The binder covers a largely helical face of the PqqD family peptide modification chaperone from Acidobacteriota, where a hydrophobic patch lies beside a helix rich in acidic side chains. All structures and binding effects here are predicted by computation; none has been measured.

The target sequence is: MTPDSIPQMTPGYRLHPIQDVVLIPEGVLELSGPSRDILLEVDGKRTVREIVHHLAAKYEGADENEMLDDVVALLGRLAERGVLQG

The starting antibody Fv is: VH: EVKLVESGGGLVKLGGSLKLSCAASGFTLSNYAMSWVRQTPEKRLELVAAIRAYSGRTYYPDTVKGLFTISRDNAKNTLYLQMSRLKSEDTALYYCTRLEFGLGKGYSFDYWGQGTSVTVSS VL: DIVLTQSTSSLSASLGDRVTITCRASQDISKKLSWYQQRPDGTVKLLIYYTSNLQSGVPSRFSGSGSGTDYSLTITNLEQEDIATYFCQQGLSTARITFGGGTKLEIK

The predicted pose of the binder on its target:
């Protein structure tokens, strides 16, 4: 996962509408930290950089470069768990 | 289960060098910002080094900048702290810590090791 | 640097009591404050982040509150295992993280 990657949910995986879990055919995958908030922005269309630019505008005093580093790392963790393609 | 196990502490002379290790298990170390926090004999906690997950950018407070180096070996899932030209004020219990971010809610240390003791003697 | 002051360095209470530990910041930290428990054996555990968010696995008898410069940790129904030193920490950015001086809690 890099700033120019376009993250996309693995087919058949869905973010739960309320809970911090991803619904999979075998059950659920539990999420931690800000994973749900970031996955809500994953649309298969925007780059990680574009997602972070949007998120940084939501939070007063956000450092967009620090947030980009943090979000790339978190998306990498989700990809390792099979939640994301690419 | 997330675990952080520090090693490499001990007694060292003024001006000497020491390399601390932190073996991580239960997570991929390179996917997290990591840090070293020390507790002085006066029980004060202070951050002494941090390394970011993606960029690998490092931070050091002025008290140790140029003297301490944080690094990691991703193949071994291990974090390091190289300390040089050690002073008596570097005597402390050194914790390996994992940083977590809250997406605008600040930074916290969600897992800590048991600590490794460093004593700098004259 | 942002100074965090825990005005009470030591606190004694009885089992079942309610206690409050305070933390004052030298400037507004926008609720970016965390609380840690250090047990006598030296093990450290995150209790609360972002002022009031309970970390997973932490009993609900722990709670946090505050805003601006004034923050507190409240423990209800004190148990023997709550013997520890409690630290506040501000986390505005990774470069400037600082800790309070700690409050040692003893059960009498």
């Amino acid at each position: 996962m890099t700033p120019d990657s376009i993250p996309q949910m693995t087919p058949g995986y869905r973010l739960h509408p309320i809970q911090d879990v991803v619904l999979i055919p075998e059950g659920v995958l539990e999420l931690s930290g800000p994973s749900r908030d970031i996955l809500l922005e994953v649309d298969g269309k925007r780059t990680v950089r574009e997602i972070v630019h949007h998120l940084a505008a939501k939070y007063e005093g956000a450092d967009e470069n620090e947030m980009l580093d943090d979000v790339v790392a978190l998306l990498g963790r989700l990809a390792e768990r099979g939640v994301l393609q690419g | 289960e997330v675990k952080l196990v520090e090693s490499g502490g001990g007694l060292v002379k003024l001006g000497g060098s020491l390399k601390l290790s932190c073996a991580a298990s239960g997570f991929t170390l390179s996917n997290y910002a990591m840090s070293w926090v020390r507790q002085t004999p006066e029980k004060r906690l202070e951050l002494v080094a941090a390394i970011r997950a993606y960029s690998g950018r490092t931070y050091y407070p002025d008290t140790v900048k140029g003297l301490f180096t944080i690094s990691r070996d991703n193949a071994k899932n291990t974090l390091y702290l190289q300390m040089s030209r050690l002073k008596s004020e570097d005597t402390a219990l050194y914790y390996c810590t994992r940083l977590e971010f809250g997406l605008g809610k600040g930074y916290s240390f969600d897992y800590w090791g048991q600590g490794t003791s460093v004593t700098v003697s004259s | 640097d942002i100074v965090l002051t825990q005005s009470t360095s030591s606190l004694s209470a009885s089992l079942g009591d309610r206690v409050t530990i305070t933390c004052r910041a030298s400037q507004d930290i926008s609720k970016k404050l965390s609380w840690y428990q250090q047990r006598p054996d030296g093990t450290v555990k995150l209790l609360i982040y972002y002022t009031s968010n309970l970390q997973s696995g932490v009993p609900s008898r722990f709670s946090g509150s505050g805003s601006g410069t004034d923050y507190s940790l409240t423990i209800t129904n004190l148990e023997q295992e709550d013997i520890a030193t409690y630290f506040c920490q501000q986390g505005l950015s990774t470069a400037r993280i600082t800790f309070g001086g700690g409050t040692k809690l003893e059960i009498k």

Numbering is sequential along each chain. Binder residues carry VH or VL, and unprefixed residues are the target's. Initially, VH Phe101 and VH Leu103 cover the patch around Pro34 and Ile38, CDR-H2 faces the acidic stretch of Glu66, Asp69 and Asp70, and CDR-H1 meets Arg77 and Glu80. Each step starts from the working design, the best so far.

With VH Y54F+Y107R in place, the binder is predicted to bind much as before, so the working design stands. VH Phe54 keeps most of the tyrosine's packing but loses Thr2 and a backbone hydrogen bond to Asp69. VH Arg107 replaces a hydrogen bond to Asp70 with salt bridges to Glu66 and Asp70, perhaps offset by VH Arg52 losing its own bridge to Asp70.

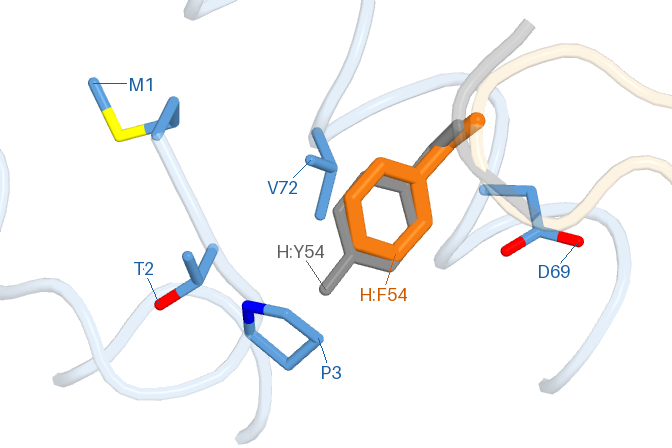
VH Y54F, old side chain gray and new orange, with target Thr2, Pro3, Asp69 and Val72 in blue. The close-ups each come from a single predicted structure, whose polar contacts are dashed; a bond that most other predictions lack is treated as absent in the text.

I'd call VH Y32L+L103T a heavy loss for predicted binding. VH Leu32 still lies against Arg77, but the VH Glu100 salt bridge to that arginine disappears. The small, polar VH Thr103 hydrogen-bonds to Asp37 while giving up Tyr59 and Met67. Either change could be costly.

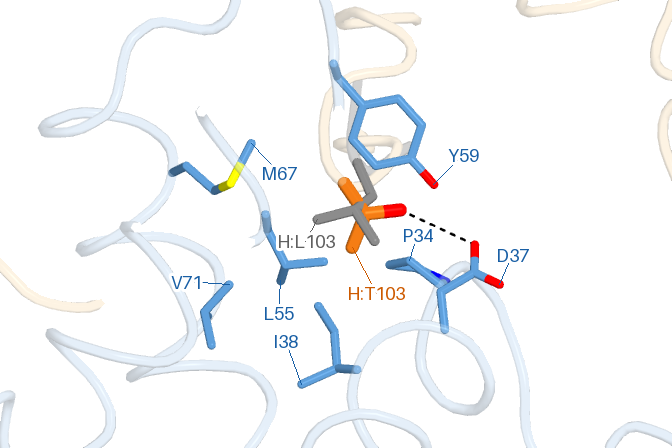
VH L103T with Pro34, Asp37, Ile38, Tyr59 and Met67.

Once VH Y32L+L103F is made, the modelled grip is far looser than the working design's. VH Phe103 keeps the leucine's contacts and adds Leu55 and Val71, whereas VH Leu32 leaves Arg77. That casts suspicion on losing the tyrosine, though the larger ring may also fit poorly.

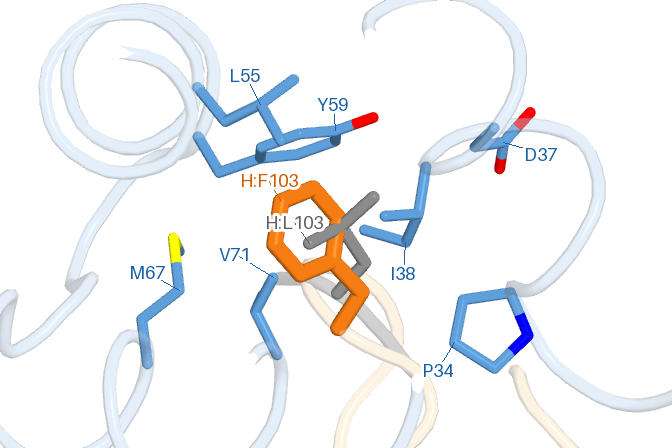
VH L103F with Ile38, Leu55, Tyr59 and Val71.

Given VH A53T+G102S, the binder is predicted to bind less readily. Both original residues only graze the target. VH Thr53 gains Ala73 and a hydrogen bond to the Asp69 backbone, but neighbouring VH Tyr54 loses its bond to Asp69, and VH Ser102 adds nothing. The contacts don't clearly explain the decline.

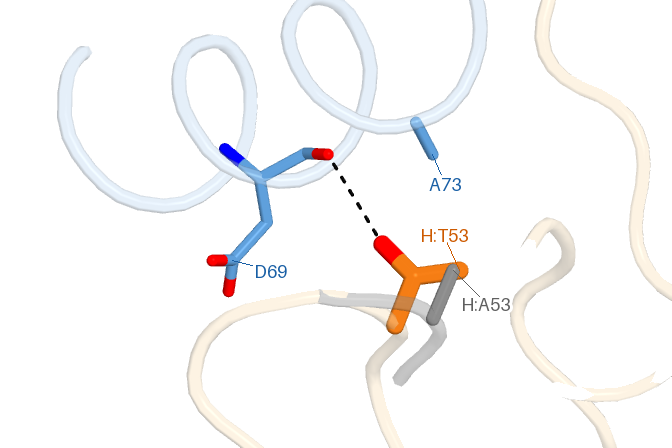
VH A53T with Asp69 and Ala73.

I'd rate VH Y32H+S55E+L103I a large predicted loss. VH His32 stays on Arg77, and VH Ile103 lets go of Met67. VH Glu55 forfeits both of the serine's hydrogen bonds to Asp69, and a carboxylate is probably unwelcome beside this acidic helix.

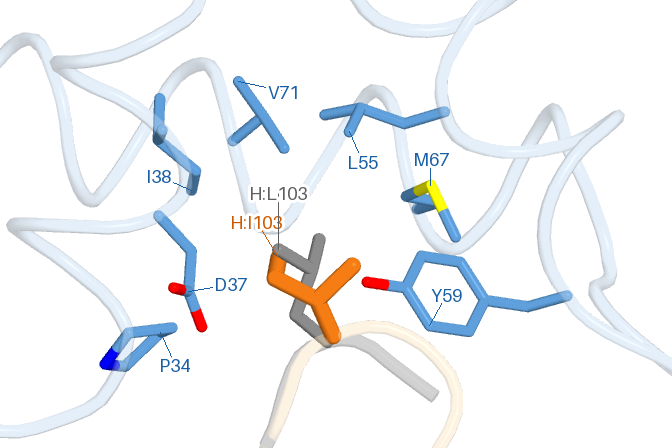
VH L103I with Pro34, Ile38, Tyr59 and Met67.

After VH F101H+L103V+Y107R, the binder is expected to grip about as tightly as the working design, which stays. VH His101 largely leaves the hydrophobic patch, and VH Val103 trades Tyr59 and Met67 for Leu55. New salt bridges, from VH Arg107 to Glu66 and Asp70 and from VH Lys105 to Asp37, may compensate.

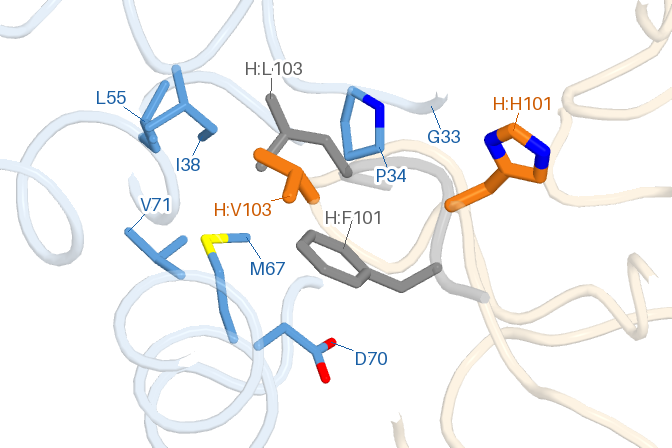
VH F101H+L103V with Pro34, Ile38, Leu55 and Met67.

Carrying VH R52F+E100F+G102A, the binder is predicted to bind far less readily. VH Phe52 rests on Glu66 and Asp69 but cannot replace the arginine's salt bridges, and VH Phe100 touches Gly33 instead of pairing with Arg77. VH Ala102 still only brushes Pro34. Removing charge pairs at both sites is the likely cost.

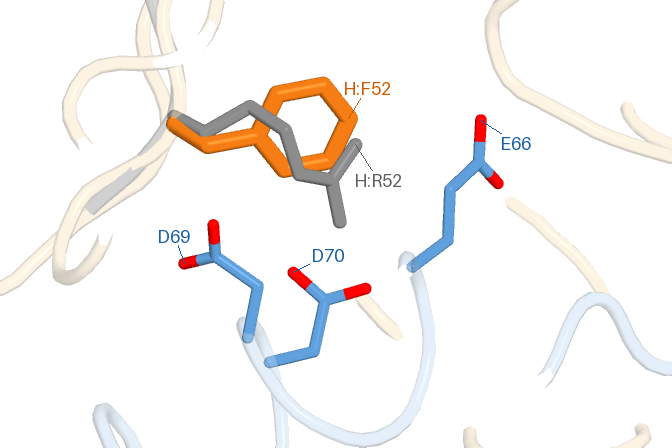
VH R52F with Glu66, Asp69 and Asp70.

I'd call VH S55Q+Y107T a loser for predicted binding. The hydrogen bonds from VH Ser55 to Asp69 and VH Tyr107 to Asp70 go, and neither replacement settles on the target. Polarity alone seems insufficient without the appropriate reach.

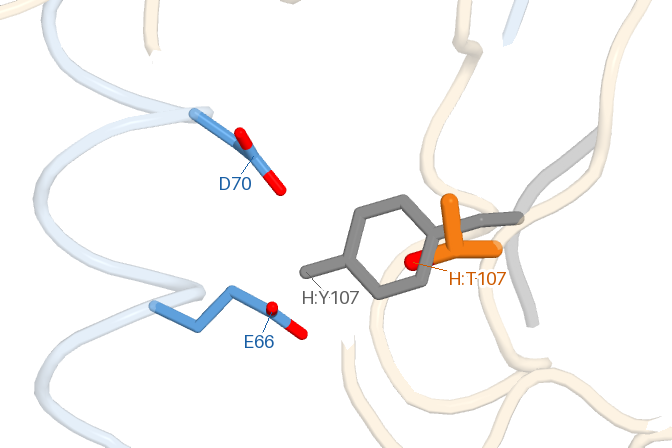
VH Y107T with Glu66 and Asp70.

Once VH R52Y+L103T is made, the computed grip loosens. VH Tyr52 exchanges the arginine's salt bridges for a hydrogen bond to Glu66, while VH Arg57 picks up Asp69. VH Thr103 gains Leu55 but loses Pro34 and Met67. This step cannot separate the two effects.

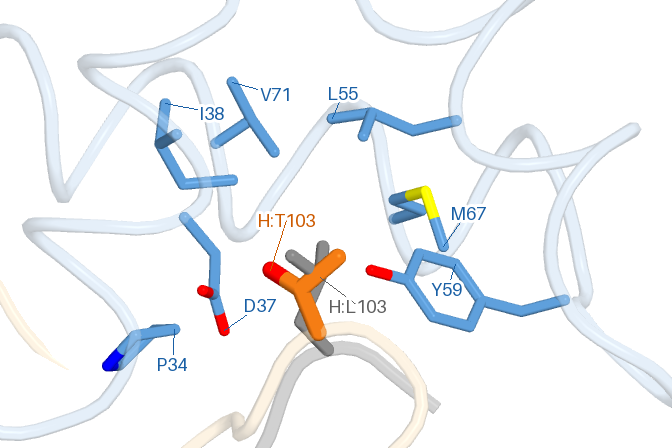
VH L103T with Pro34, Ile38, Leu55 and Met67.

With VH Y54V+F101I+Y107L, predicted binding is about as before, and the edits are not kept. VH Val54 retains Asp69 and Val72, and VH Ile101 retains Pro34, Asp70 and Leu74, so aliphatic side chains can apparently do much of the rings' work. VH Leu107 loses the hydrogen bond to Asp70 without an evident net penalty.

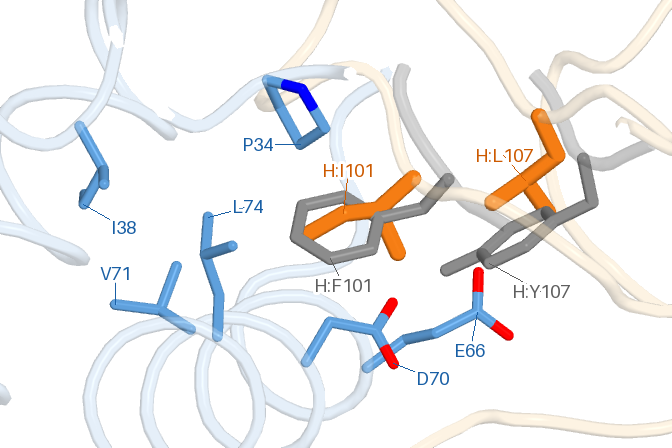
VH F101I+Y107L with Pro34, Glu66, Asp70 and Leu74.

I'd judge VH Y32T+S55Q a severe setback for predicted binding. VH Thr32 scarcely reaches Arg77, where the tyrosine lay, and VH Gln55 loses the serine's hydrogen bonds to Asp69. Two footholds on the helix appear to weaken together.

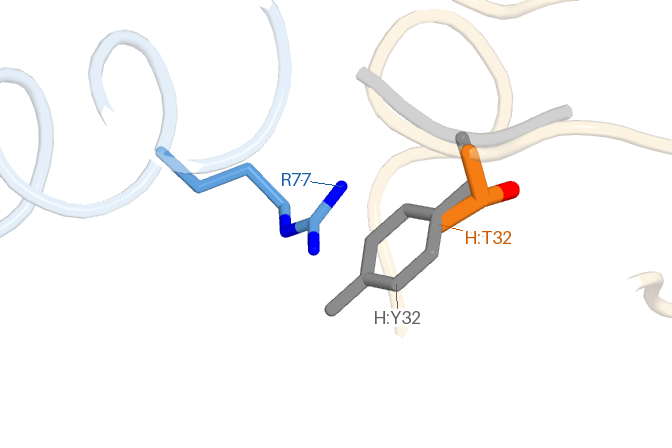
VH Y32T with Arg77.

Once VH N31T+K105F is made, the binder is expected to grip more tightly, and this becomes the working design. VH Thr31 preserves the packing and backbone hydrogen bond with Arg77, though the bond to Glu80 goes. VH Phe105 covers Gly33 and Pro34, where the lysine had no lasting contact, and VH Phe101 shifts toward Gly33, leaving Ile38, Asp70 and Leu74. A ring against glycine and proline is a plausible gain, but neither edit is tested alone.

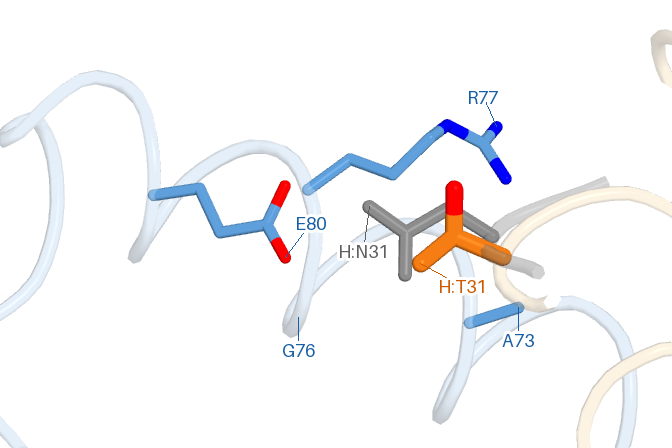
VH N31T with Arg77 and Glu80.

With VH L29F+T31L+R52Y added, the binder is predicted to bind more readily, and all three carry forward. VH Leu31 extends the packing from Arg77 to Gly76 and Glu80, while VH Phe29, like the leucine before it, stays off the target. VH Tyr52 again gives up salt bridges and hydrogen-bonds to Glu66 as VH Arg57 pairs with Asp69. That tyrosine also featured in an earlier loss, so its companions probably matter.

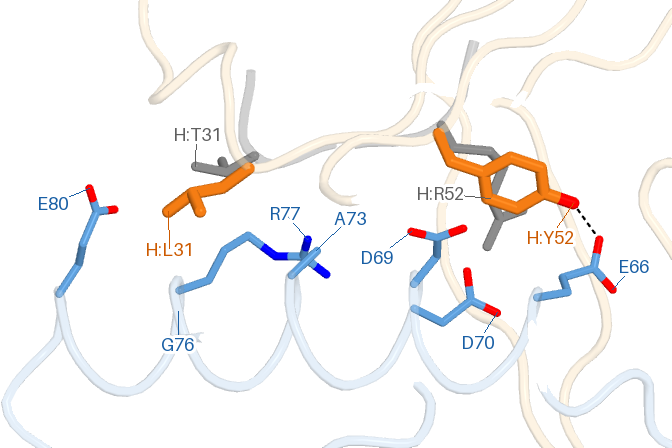
VH T31L+R52Y with Glu66, Asp69, Gly76, Arg77 and Glu80.

I'd call VH F101L+G102D a loss for predicted binding. VH Leu101 keeps Pro34 and swaps Gly33 for Asp70, while VH Leu103 slips off Pro34. VH Asp102 makes little contact; replacing the flexible glycine may disturb the shape of CDR-H3.

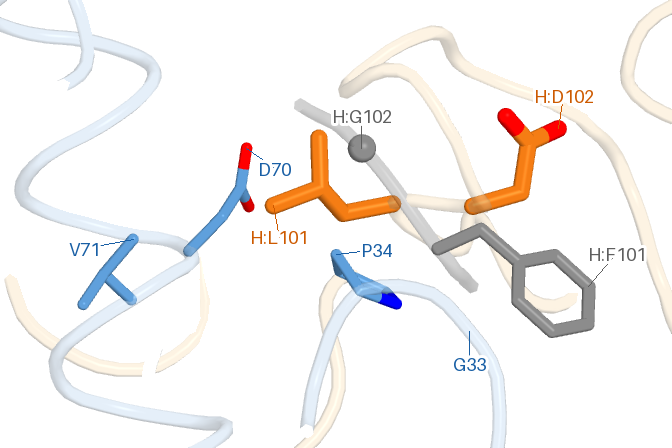
VH F101L+G102D with Gly33, Pro34 and Asp70.

After VH G102N+L103I, the modelled grip is far looser than the working design's. VH Asn102 settles on Pro34, but VH Phe101 loses Gly33 and Pro34, and the beta-branched VH Ile103 misses Leu55. I suspect the loop again seats less well.

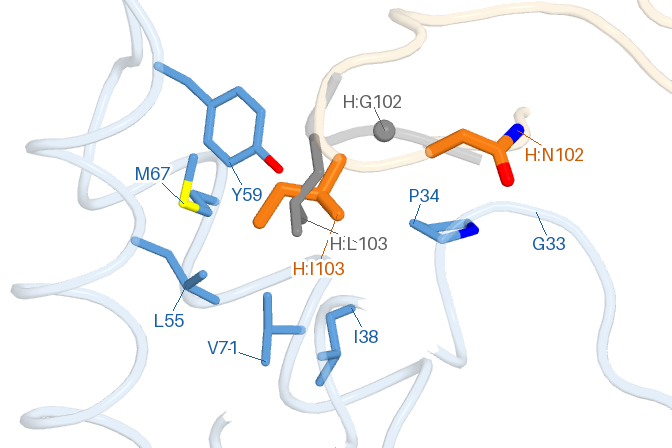
VH G102N+L103I with Gly33, Pro34, Ile38 and Leu55.

Given VH Y107R + VL K32Y, the binder is predicted to bind more readily, and the working design takes both. VH Arg107 turns the tyrosine's hydrogen bonds with Glu66 and Asp70 into salt bridges. VL Tyr32 just brushes Tyr59, where the lysine made no stable contact. The arginine appeared in two neutral steps and may be more useful now that VH Arg52 no longer competes for those acids, though the VL edit could contribute.

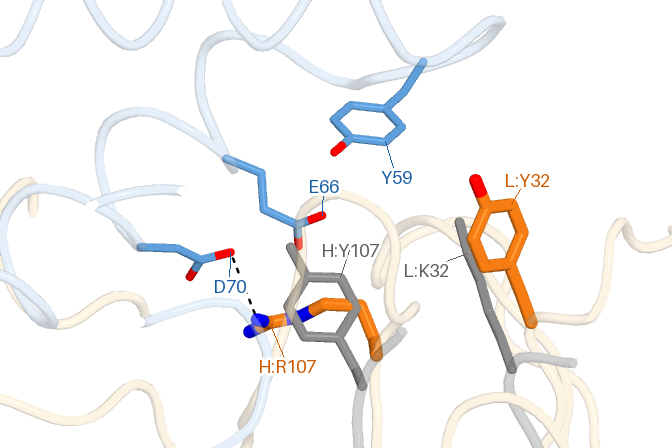
VH Y107R + VL K32Y with Tyr59, Glu66 and Asp70.

I'd rate VH T28H+L31A + VL S93H a large predicted loss. VH His28 keeps a hydrogen bond to Glu80 but not the packing, and the short VH Ala31 loses Gly76 and Glu80. VL His93 engages Gly61 and Asp63 more than the serine did, while VL Tyr49 leaves Gly33. Thinner packing from CDR-H1 is a plausible cause.

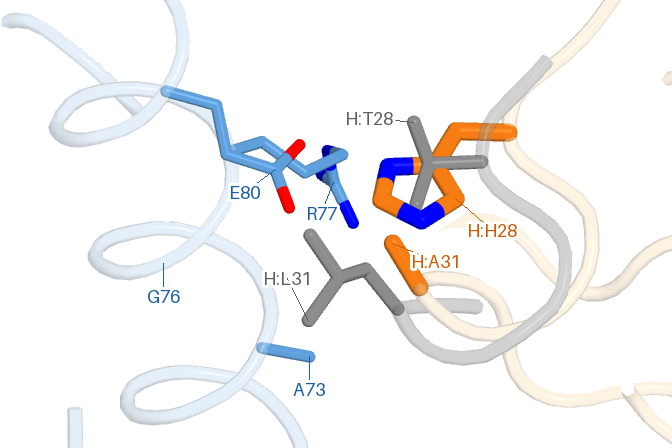
VH T28H+L31A with Gly76, Arg77 and Glu80.

The best design overall carries VH L29F+N31L+R52Y+K105F+Y107R and VL K32Y. It is predicted to bind far better than the start, with a confidently modelled interface.

Its sequence is: VH: EVKLVESGGGLVKLGGSLKLSCAASGFTFSLYAMSWVRQTPEKRLELVAAIYAYSGRTYYPDTVKGLFTISRDNAKNTLYLQMSRLKSEDTALYYCTRLEFGLGFGRSFDYWGQGTSVTVSS VL: DIVLTQSTSSLSASLGDRVTITCRASQDISKYLSWYQQRPDGTVKLLIYYTSNLQSGVPSRFSGSGSGTDYSLTITNLEQEDIATYFCQQGLSTARITFGGGTKLEIK

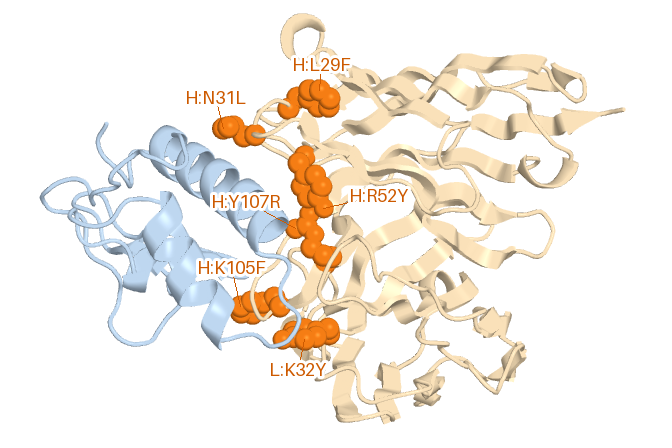
The final complex, target pale blue and binder pale orange, with side chains that differ from the start as orange spheres.

The predictions favor a binder that satisfies three areas, although grouped edits leave individual contributions uncertain. Around Arg77 and Glu80, they favor broad packing from VH Leu31 and VH Tyr32, a hydrogen bond from VH Thr28 and the countercharge of VH Glu100. Along the acidic stretch, they favor arginines at VH 57 and VH 107, with hydrogen bonds from VH Tyr52 and the small VH Ser55. On the hydrophobic patch, they favor leucine at VH 103, flexible glycine at VH 102, and rings at VH 101 and VH 105 over Gly33 and Pro34.

VH 54 and VH 101 seem to tolerate some variation. The changes to avoid are replacing VH Tyr32 or VH Gly102 and lengthening VH Ser55, which always accompany weaker predicted binding, and replacing VH Leu103, which nearly always does. Shrinking VH Leu31, or stripping salt bridges without supplying new partners for the target's charges, also looks unfavorable.